Reading a binder's chemistry on a patch of mixed charge

A binder meets a hard problem when acidic and basic side chains sit close together on the surface it must cover. A charge that suits one neighbour can repel the next, and polar groups that lose water need new partners. The target here is a GCN5-family acetyltransferase from bacteria, possibly one domain of a longer protein. Such enzymes transfer acetyl groups from acetyl-CoA. The binder is a nanobody, a single antibody domain that makes contact mainly through three loops, CDR1 to CDR3. The structures are computer models, and each design is judged by how its modelled interface scores; nothing here was measured.

Target sequence: MNNFVISKDKSLLELDTIYSWLQHSYWASKRSKNKIKKSIENSVCYGVYDGDKQIGFARVITDWTVMYWLCDVIIDEKYRGQGIGKKLIEEVIHDDDFKDLFGYLGTKDAHTFYEAFGFVQEQEKVMIRTPDYLRNE
Starting nanobody: DVQLVESGGGVVQPGGSLRLSCVASGYSISFFSMGWYRQAPGKEREKVAHIYIDGETFYADSAKGRFTISRDESKNTVYLQMNSLRPEDTAAYYCRAVNRQEQVVYWGQGTLVTVSS

Backbone model:
Amino acid sequence: MNNFVISKDKSLLELDTIYSWLQHSYWASKRSKNKIKKSIENSVCYGVYDGDKQIGFARVITDWTVMYWLCDVIIDEKYRGQGIGKKLIEEVIHDDDFKDLFGYLGTKDAHTFYEAFGFVQEQEKVMIRTPDYLRNE
Amino acid sequence: DVQLVESGGGVVQPGGSLRLSCVASGYSISFFSMGWYRQAPGKEREKVAHIYIDGETFYADSAKGRFTISRDESKNTVYLQMNSLRPEDTAAYYCRAVNRQEQVVYWGQGTLVTVSS
């Protein structure tokens, strides 16, 4: 039984670890360290820790009142397949700050995983506007 | 309660060396990951080096090859050896101790390093 800690205390976050993970993600590989730092400052963030090392991350954008957007969910590759991602998402969706809000997220390939927590694929309700510097997408 | 006291800062010429020390009291440093951060005037605080409980180290790109973090548990002290110092290394340097299992972070008060001719 692993004894992982999940915490919203941003002072525990390892920015360099989060940066490395995001650089290798399909959705944030071009995000600068300064952008990542500013996004953390303006979000609710969860870190997952095994001992003194960060092994997971999630970022929540919210107005505290109506909705939140779950972003940047990452589990260290070495720790996947151990139910850690499930525990992290459970922490978010049962958080007193979020449990009564509309929850949104985007995912390329994890639909079944998120459906287990009550997220539903909603076609035709979400529109995307790509910023100009990424126009070749 | 953990208290961290830095020392070893000072004024040095470019190319010089300094060794910073951070003496911990209250608890053994064996329970903490230890790190050094710095903050130049008008800049945000940035990580310079870190040493995990298992001895693994991390260095910021600006410090690689020039700085070495180490610890001596018998003296309850962590060190930052800074070689080949440059004017851009001028900053207040802070020691940080973190135990993520207990969700605690401690900071020292800082020691000033000035690199100038």

Residues are numbered sequentially along each chain, not by an antibody scheme. The target site offers acids (Glu14, Asp16, Glu41, Asp52), lysines (Lys37, Lys53) and small nonpolar or polar residues such as Val5, Ser7 and Leu12. In the starting nanobody, CDR3 reaches Leu12 and Glu14, CDR2 lies over Asp52 and Lys53, and framework residues Glu44 and Lys47 pair with Lys37 and Asp16. Each design below is compared with the parent, the best design so far.

1. What happens when a full positive charge in CDR3 gives way to a smaller ring, Arg100→His? The parent's Arg100 forms a salt bridge with target Glu14, hydrogen-bonds to the backbone of Leu12 and Asp52, and packs against Leu12, Glu14 and Tyr49. Prediction: this design is expected to be a much weaker binder, so the parent stays. The model finds no reliable placement for His100, so its contacts cannot be read. A likely reason is charge, since histidine is mostly neutral near physiological pH and would answer Glu14 less well.

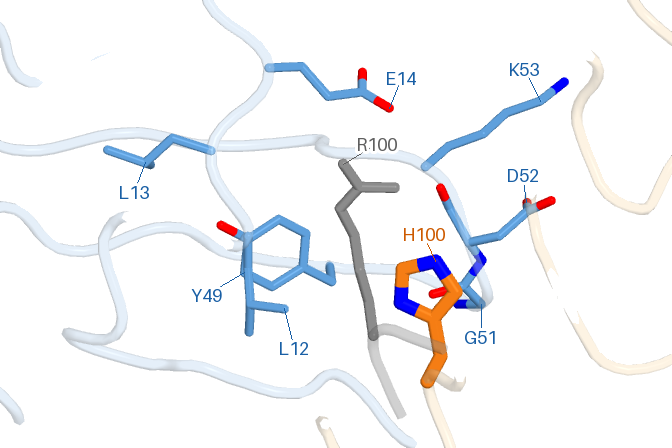
Arg100→His, with the variant laid onto the earlier design's pose: old side chain gray, new one orange, and target residues Leu12, Leu13, Glu14, Tyr49, Gly51, Asp52 and Lys53 blue. Dashes in these pictures mark polar contacts in a single prediction; only those that persist from model to model count as bonds in the text.

2. Could a CDR2 residue beside an acid do more with a charge than with a greasy side chain, as in Ile53→Arg? Ile53 packs on target Asp52, and its backbone hydrogen-bonds to the same residue. Prediction: the design scores above the parent and replaces it, carrying Arg53 forward. Arg53 now forms a salt bridge with Asp52, and Arg100 also comes to pack there. The opposite charges probably account for much of the gain.

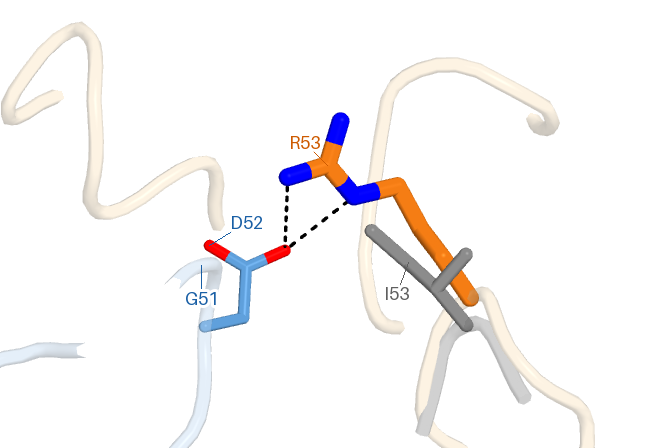
Ile53→Arg in close-up, with target residues Gly51 and Asp52.

3. If position 100 keeps its positive charge but changes shape, does Arg100→Lys cost anything? Arg100 pairs with Glu14, packs on Leu12, Glu14, Tyr49 and Asp52, and hydrogen-bonds to the backbone of Leu12 and Asp52. Prediction: the replacement is predicted to improve binding, and Lys100 joins Arg53 in the new parent. Lys100 keeps the Glu14 salt bridge and the bond to the Leu12 backbone, though it gives up some other contacts. Nearby, Gln103 gains packing on Ser7. Keeping the charge fits the result, but the contacts do not show why lysine should surpass arginine.

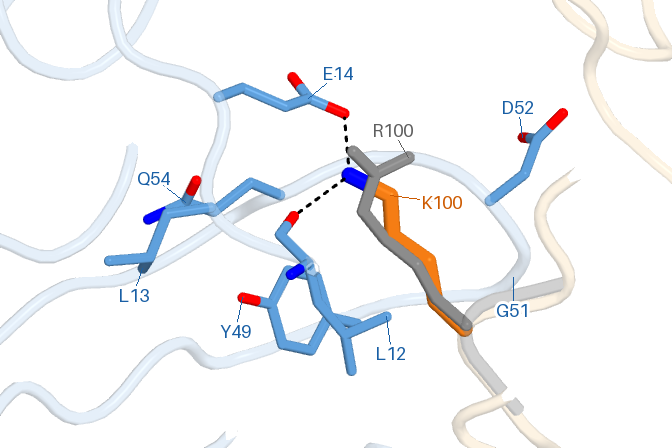
Arg100→Lys in close-up, with target residues Leu12, Leu13, Glu14, Tyr49, Gly51, Asp52 and Gln54.

4. Is there room for a longer nonpolar side chain at a CDR3 position that hardly meets the target, Val104→Met? The parent's Val104 comes only marginally near Leu12. Prediction: the design scores below the parent, which is retained. Met104 makes no lasting contact with the target. Lys47 gains a salt bridge with Glu14, but Arg53 loses its packing on Asp52 and its backbone hydrogen bond there. The larger side chain may disturb the loops around it.

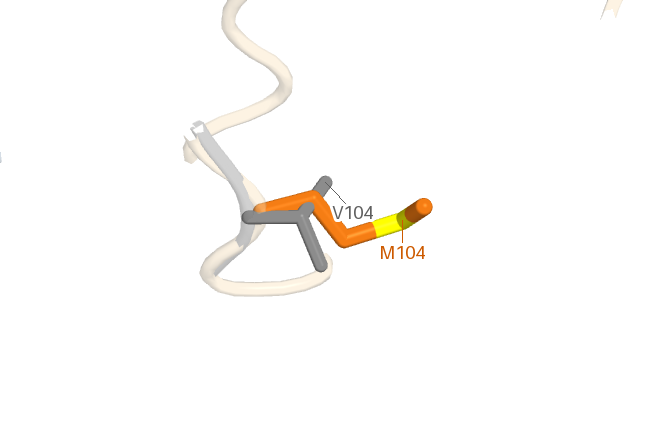
Val104→Met in close-up; no target residue is close enough to be drawn.

5. How much does the tyrosine in CDR2 matter, if Tyr52→Leu removes both its ring and its hydroxyl? Tyr52 hydrogen-bonds to Glu14 and packs on Asp52 and Lys53. Prediction: binding is expected to be about the same, and the parent is kept. Leu52 packs only on Asp52. The salt bridges from Asp54 and Glu56 to Lys53 disappear, as does Phe58's packing on Asp16, while Lys47 gains a salt bridge with Glu14. So many losses with so little effect are not explained by the contacts.

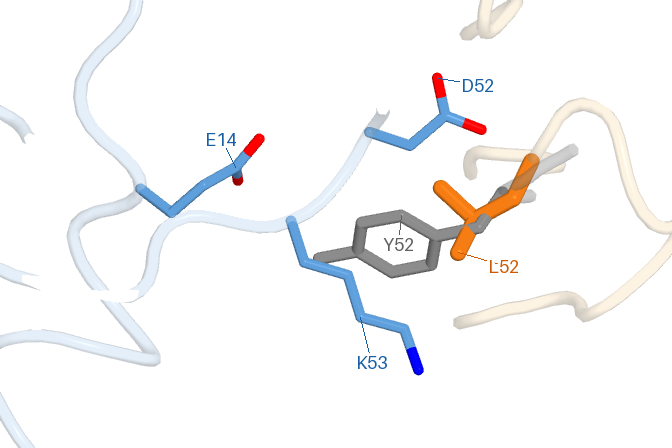
Tyr52→Leu in close-up, with target residues Glu14, Asp52 and Lys53.

6. Would an aromatic ring find something to hold where valine does not, in Val104→Tyr? Val104 still has only a marginal approach to Leu12. Prediction: this design is expected to be a far weaker binder, and the parent stands. Tyr104 finds no stable target contact either. Glu44 gains packing on Lys37, but Asp54 loses its salt bridge with Lys53 and Gln103 its packing on Ser7. As with methionine here, added bulk is a plausible cause.

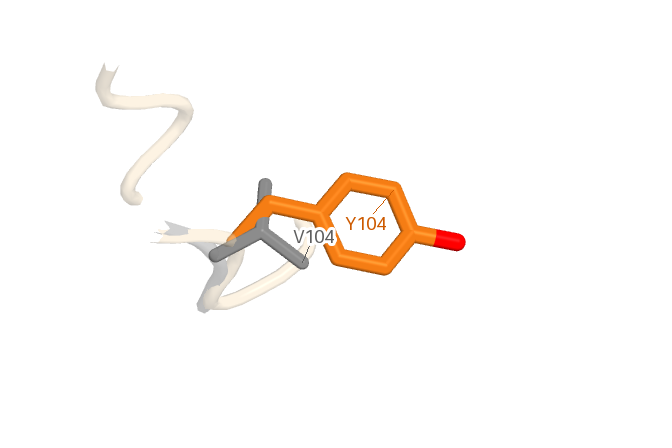
Val104→Tyr in close-up; no target residue is close enough to be drawn.

7. Facing a lysine, is a large aromatic a fair exchange for an acid, as in Asp54→Trp? The parent's Asp54, in CDR2, forms a salt bridge with target Lys53. Prediction: the replacement is predicted to impair binding, and the parent remains. Trp54 does pack on Lys53, and Lys100 gains contacts with Leu12 and Asp52. Yet Arg53 loses its packing and backbone hydrogen bond at Asp52, and Tyr52 its packing on Lys53. Losing a negative charge opposite lysine may contribute, as may tryptophan's size.

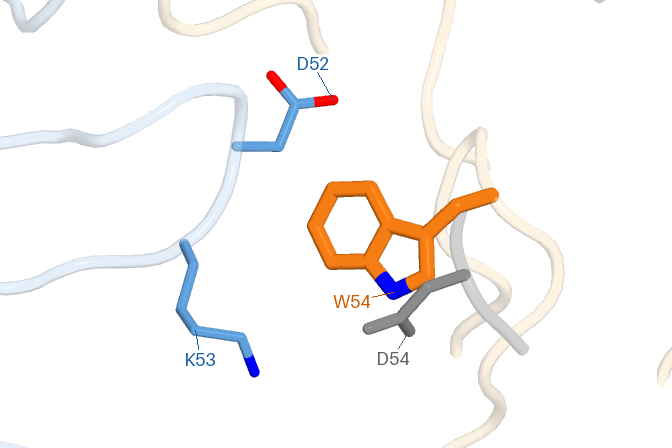
Asp54→Trp in close-up, with target residues Asp52 and Lys53.

8. What does one added hydroxyl bring beside an acid, in Phe58→Tyr? Phe58, in CDR2, packs on target Asp16. Prediction: the design scores level with the parent, which is not replaced. Tyr58 keeps the packing and adds a hydrogen bond to Asp16. The new bond may do little more than repay the cost of taking polar groups out of water.

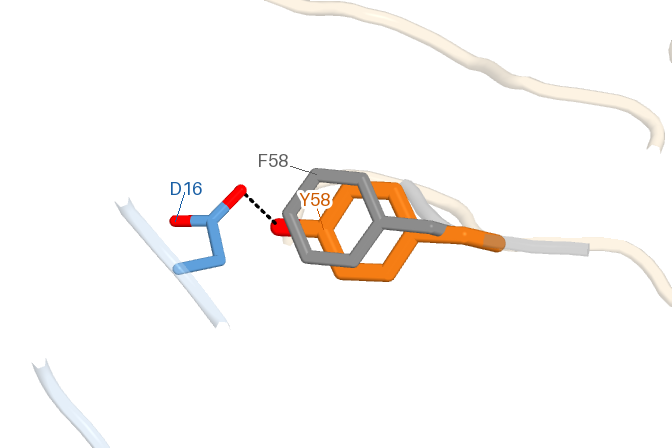
Phe58→Tyr in close-up, with target residue Asp16.

9. With Glu14 and Asp52 both close by, does a positive charge help at position 52, Tyr52→Arg? Tyr52 hydrogen-bonds to Glu14 and packs on Asp52 and Lys53. Prediction: a weaker binder is expected, so the parent keeps its place. Arg52 does form a salt bridge with Glu14, hydrogen-bonds to the Asp52 backbone and still packs on Asp52 and Lys53. However, Asp54 and Glu56 both lose their salt bridges with Lys53. A second positive charge beside that lysine may be part of the trouble.

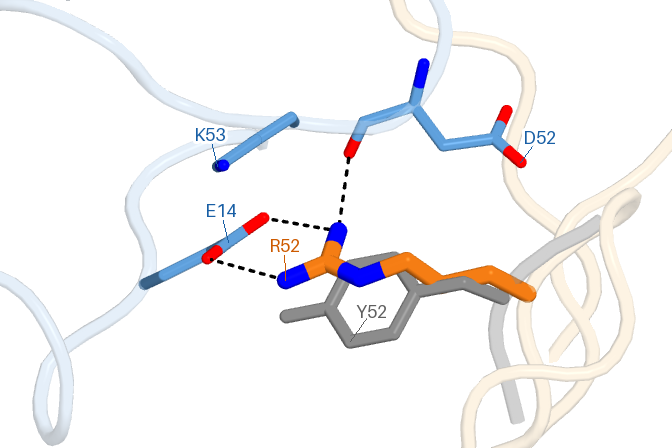
Tyr52→Arg in close-up, with target residues Glu14, Asp52 and Lys53.

10. Can a slightly larger polar side chain in CDR1 make more of Asp52, through Ser33→Asn? In the parent, Ser33 has only a slight contact with that residue. Prediction: the design scores far below the parent, which stays in place. No dependable position emerges for Asn33, so the contacts offer no explanation for so large a drop.

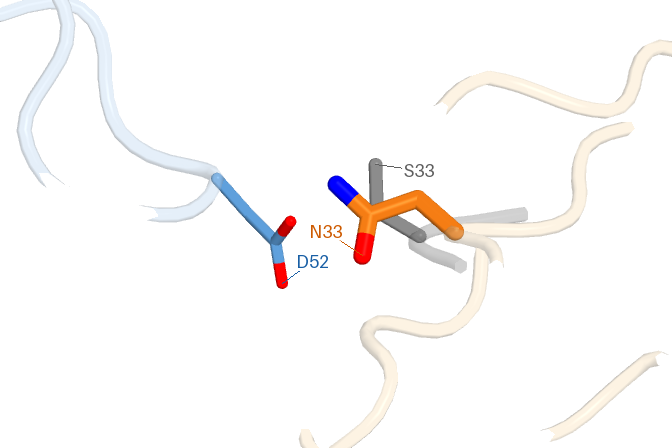
Ser33→Asn in close-up, with target residue Asp52.

11. Then what about a long, positively charged side chain at the same place, Ser33→Lys? Ser33 again offers little more than a brush with Asp52, an acid that might seem to invite a lysine. Prediction: binding is expected to be much weaker, and the parent is unchanged. Lys33 has no trustworthy placement in the model. An opposite charge nearby is evidently not enough here, and the contacts do not say why.

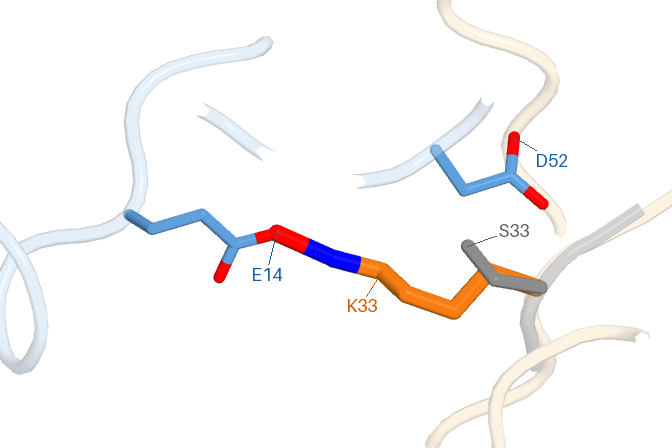
Ser33→Lys in close-up, with target residues Glu14 and Asp52.

12. How much rests on the arginine in CDR2, if Arg53→Pro takes it away? Arg53 has a salt bridge with Asp52, packs on it, and hydrogen-bonds to it through its own backbone. Prediction: this design is expected to be a far weaker binder, and Arg53 stays. Pro53 retains only the packing. Lys100 gains contacts with Leu12 and Asp52 but loses its packing on Glu14. Proline's lack of charge is a likely part of the cause.

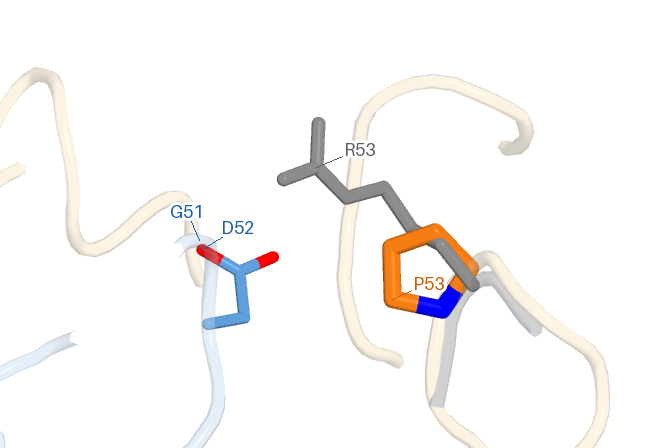
Arg53→Pro in close-up, with target residues Gly51 and Asp52.

13. Could an aromatic ring stand in for the lysine in CDR3, Lys100→Tyr? Lys100 forms a salt bridge with Glu14, hydrogen-bonds to the Leu12 backbone, and packs on Glu14, Tyr49 and Asp52. Prediction: the design scores far below the parent, which keeps Lys100. The model gives Tyr100 no position firm enough to interpret. Tyrosine cannot supply the positive charge that Glu14 would otherwise meet, which probably matters.

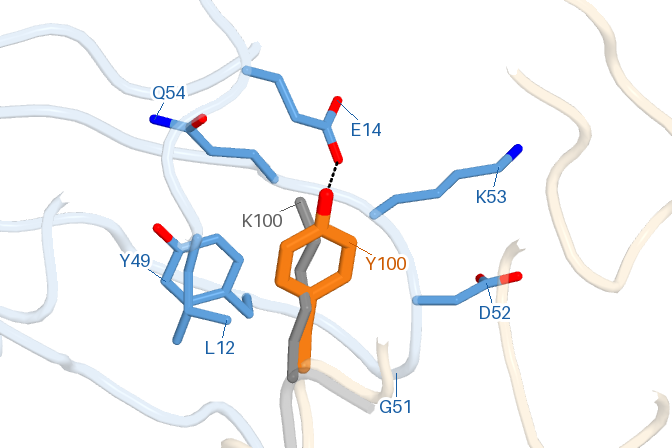
Lys100→Tyr in close-up, with target residues Leu12, Glu14, Tyr49, Gly51, Asp52, Lys53 and Gln54.

14. Does a glutamine among Val5, Ser7 and Leu12 earn its polarity, or would Gln103→Met serve as well? Gln103, in CDR3, packs on all three and hydrogen-bonds to Ser7. Prediction: the replacement is predicted to impair binding severely, so the parent holds. Met103 still packs on Val5 and Ser7 but loses Leu12 and the hydrogen bond. Lys100 shifts too, giving up its packing on Glu14. Methionine's inability to replace that bond to Ser7 is a reasonable explanation.

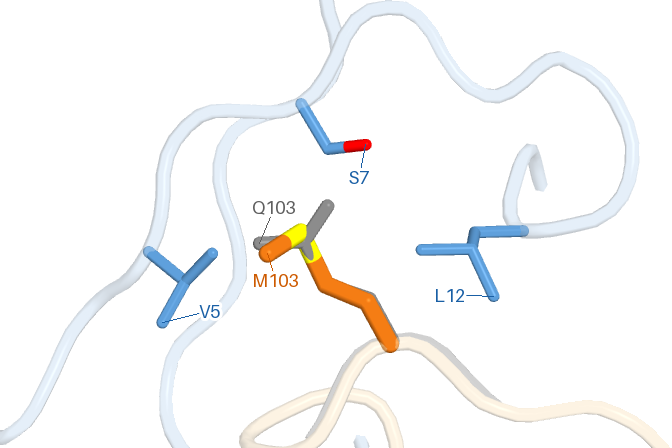
Gln103→Met in close-up, with target residues Val5, Ser7 and Leu12.

15. What if the CDR1 position takes a side chain that is long but uncharged, Ser33→Met? Ser33 barely reaches Asp52 in the parent. Prediction: the design is expected to be a stronger binder and becomes the parent, with Met33 alongside Arg53 and Lys100. Met33 packs on Asp52, and Lys47 gains a salt bridge with Glu14, although Asp54 loses its own with Lys53. The extra nonpolar surface may help, since neither the polar asparagine nor the charged lysine did.

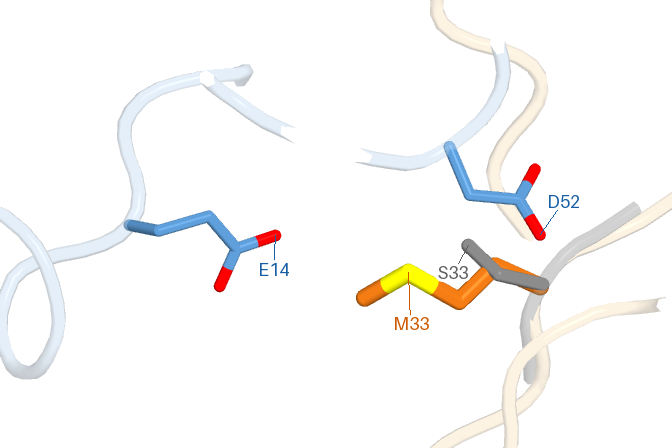
Ser33→Met in close-up, with target residues Glu14 and Asp52.

16. Can the edge of CDR3 accept an acid, Val105→Glu? Val105 has light contact with target Ser11 and Leu12. Prediction: the design scores below the parent, which remains the best. Glu105 keeps only a faint contact with Ser11, while Lys100 gains a hydrogen bond to the Asp52 backbone. Putting a charge where a nonpolar side chain sat may carry a cost, but the contacts change too little to settle it.

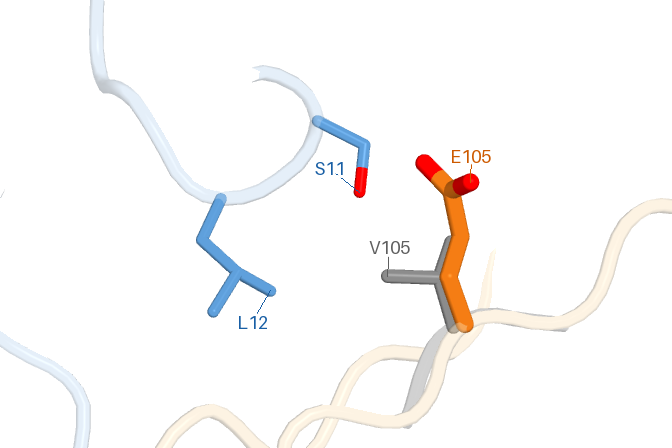
Val105→Glu in close-up, with target residues Ser11 and Leu12.

The best design overall is therefore the parent from question 15, which carries Ser33→Met, Ile53→Arg and Arg100→Lys. It is predicted to bind far better than the starting nanobody, though its modelled interface earns only moderate confidence.

Final nanobody: DVQLVESGGGVVQPGGSLRLSCVASGYSISFFMMGWYRQAPGKEREKVAHIYRDGETFYADSAKGRFTISRDESKNTVYLQMNSLRPEDTAAYYCRAVNKQEQVVYWGQGTLVTVSS

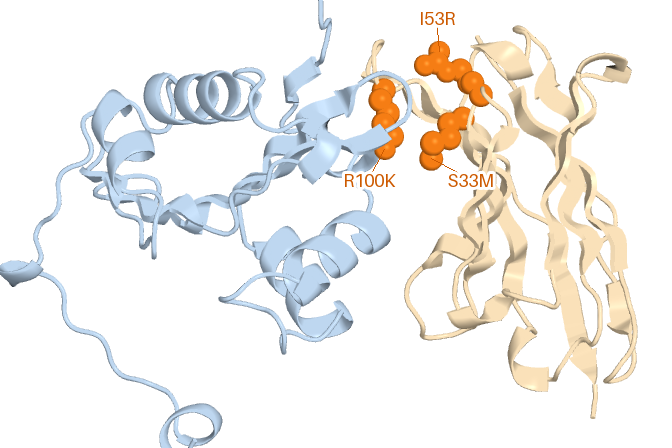
The whole final complex, target pale blue and binder pale orange, with the side chains that differ from the start shown as orange spheres.

What this target wants from a binder

The predictions favor a positive charge at binder position 100, facing target Glu14: lysine does best, arginine serves, and histidine and tyrosine fall far behind. At position 53 they favor arginine, which pairs with Asp52; isoleucine is weaker and proline much worse than arginine. Position 33 favors methionine over serine, while asparagine and lysine there are strongly disfavored.

Gln103 is best kept for its polar contact with Ser7, as methionine is no substitute. Val104 hardly touches the target, yet methionine and tyrosine both do harm, so a small side chain looks safest. Valine is also preferred to glutamate at 105.

Other positions call for more caution. Position 52 tolerates leucine as well as tyrosine but not arginine, despite the new salt bridge. Tyrosine merely equals phenylalanine at 58. Aspartate is preferred to tryptophan at 54, but its salt bridge with Lys53 is absent from the best design, so that contact alone cannot be decisive. Glu44, Lys47, Glu56, Arg96 and Gln101 also touch the target in the final model, but no replacement tests them.

The broader lesson is to place positive charge where it meets Glu14 or Asp52 without assuming that every position near an acid wants one, and to avoid bulk in the tight parts of CDR3. A new contact in a model is a reason to look closer, not proof of a better binder.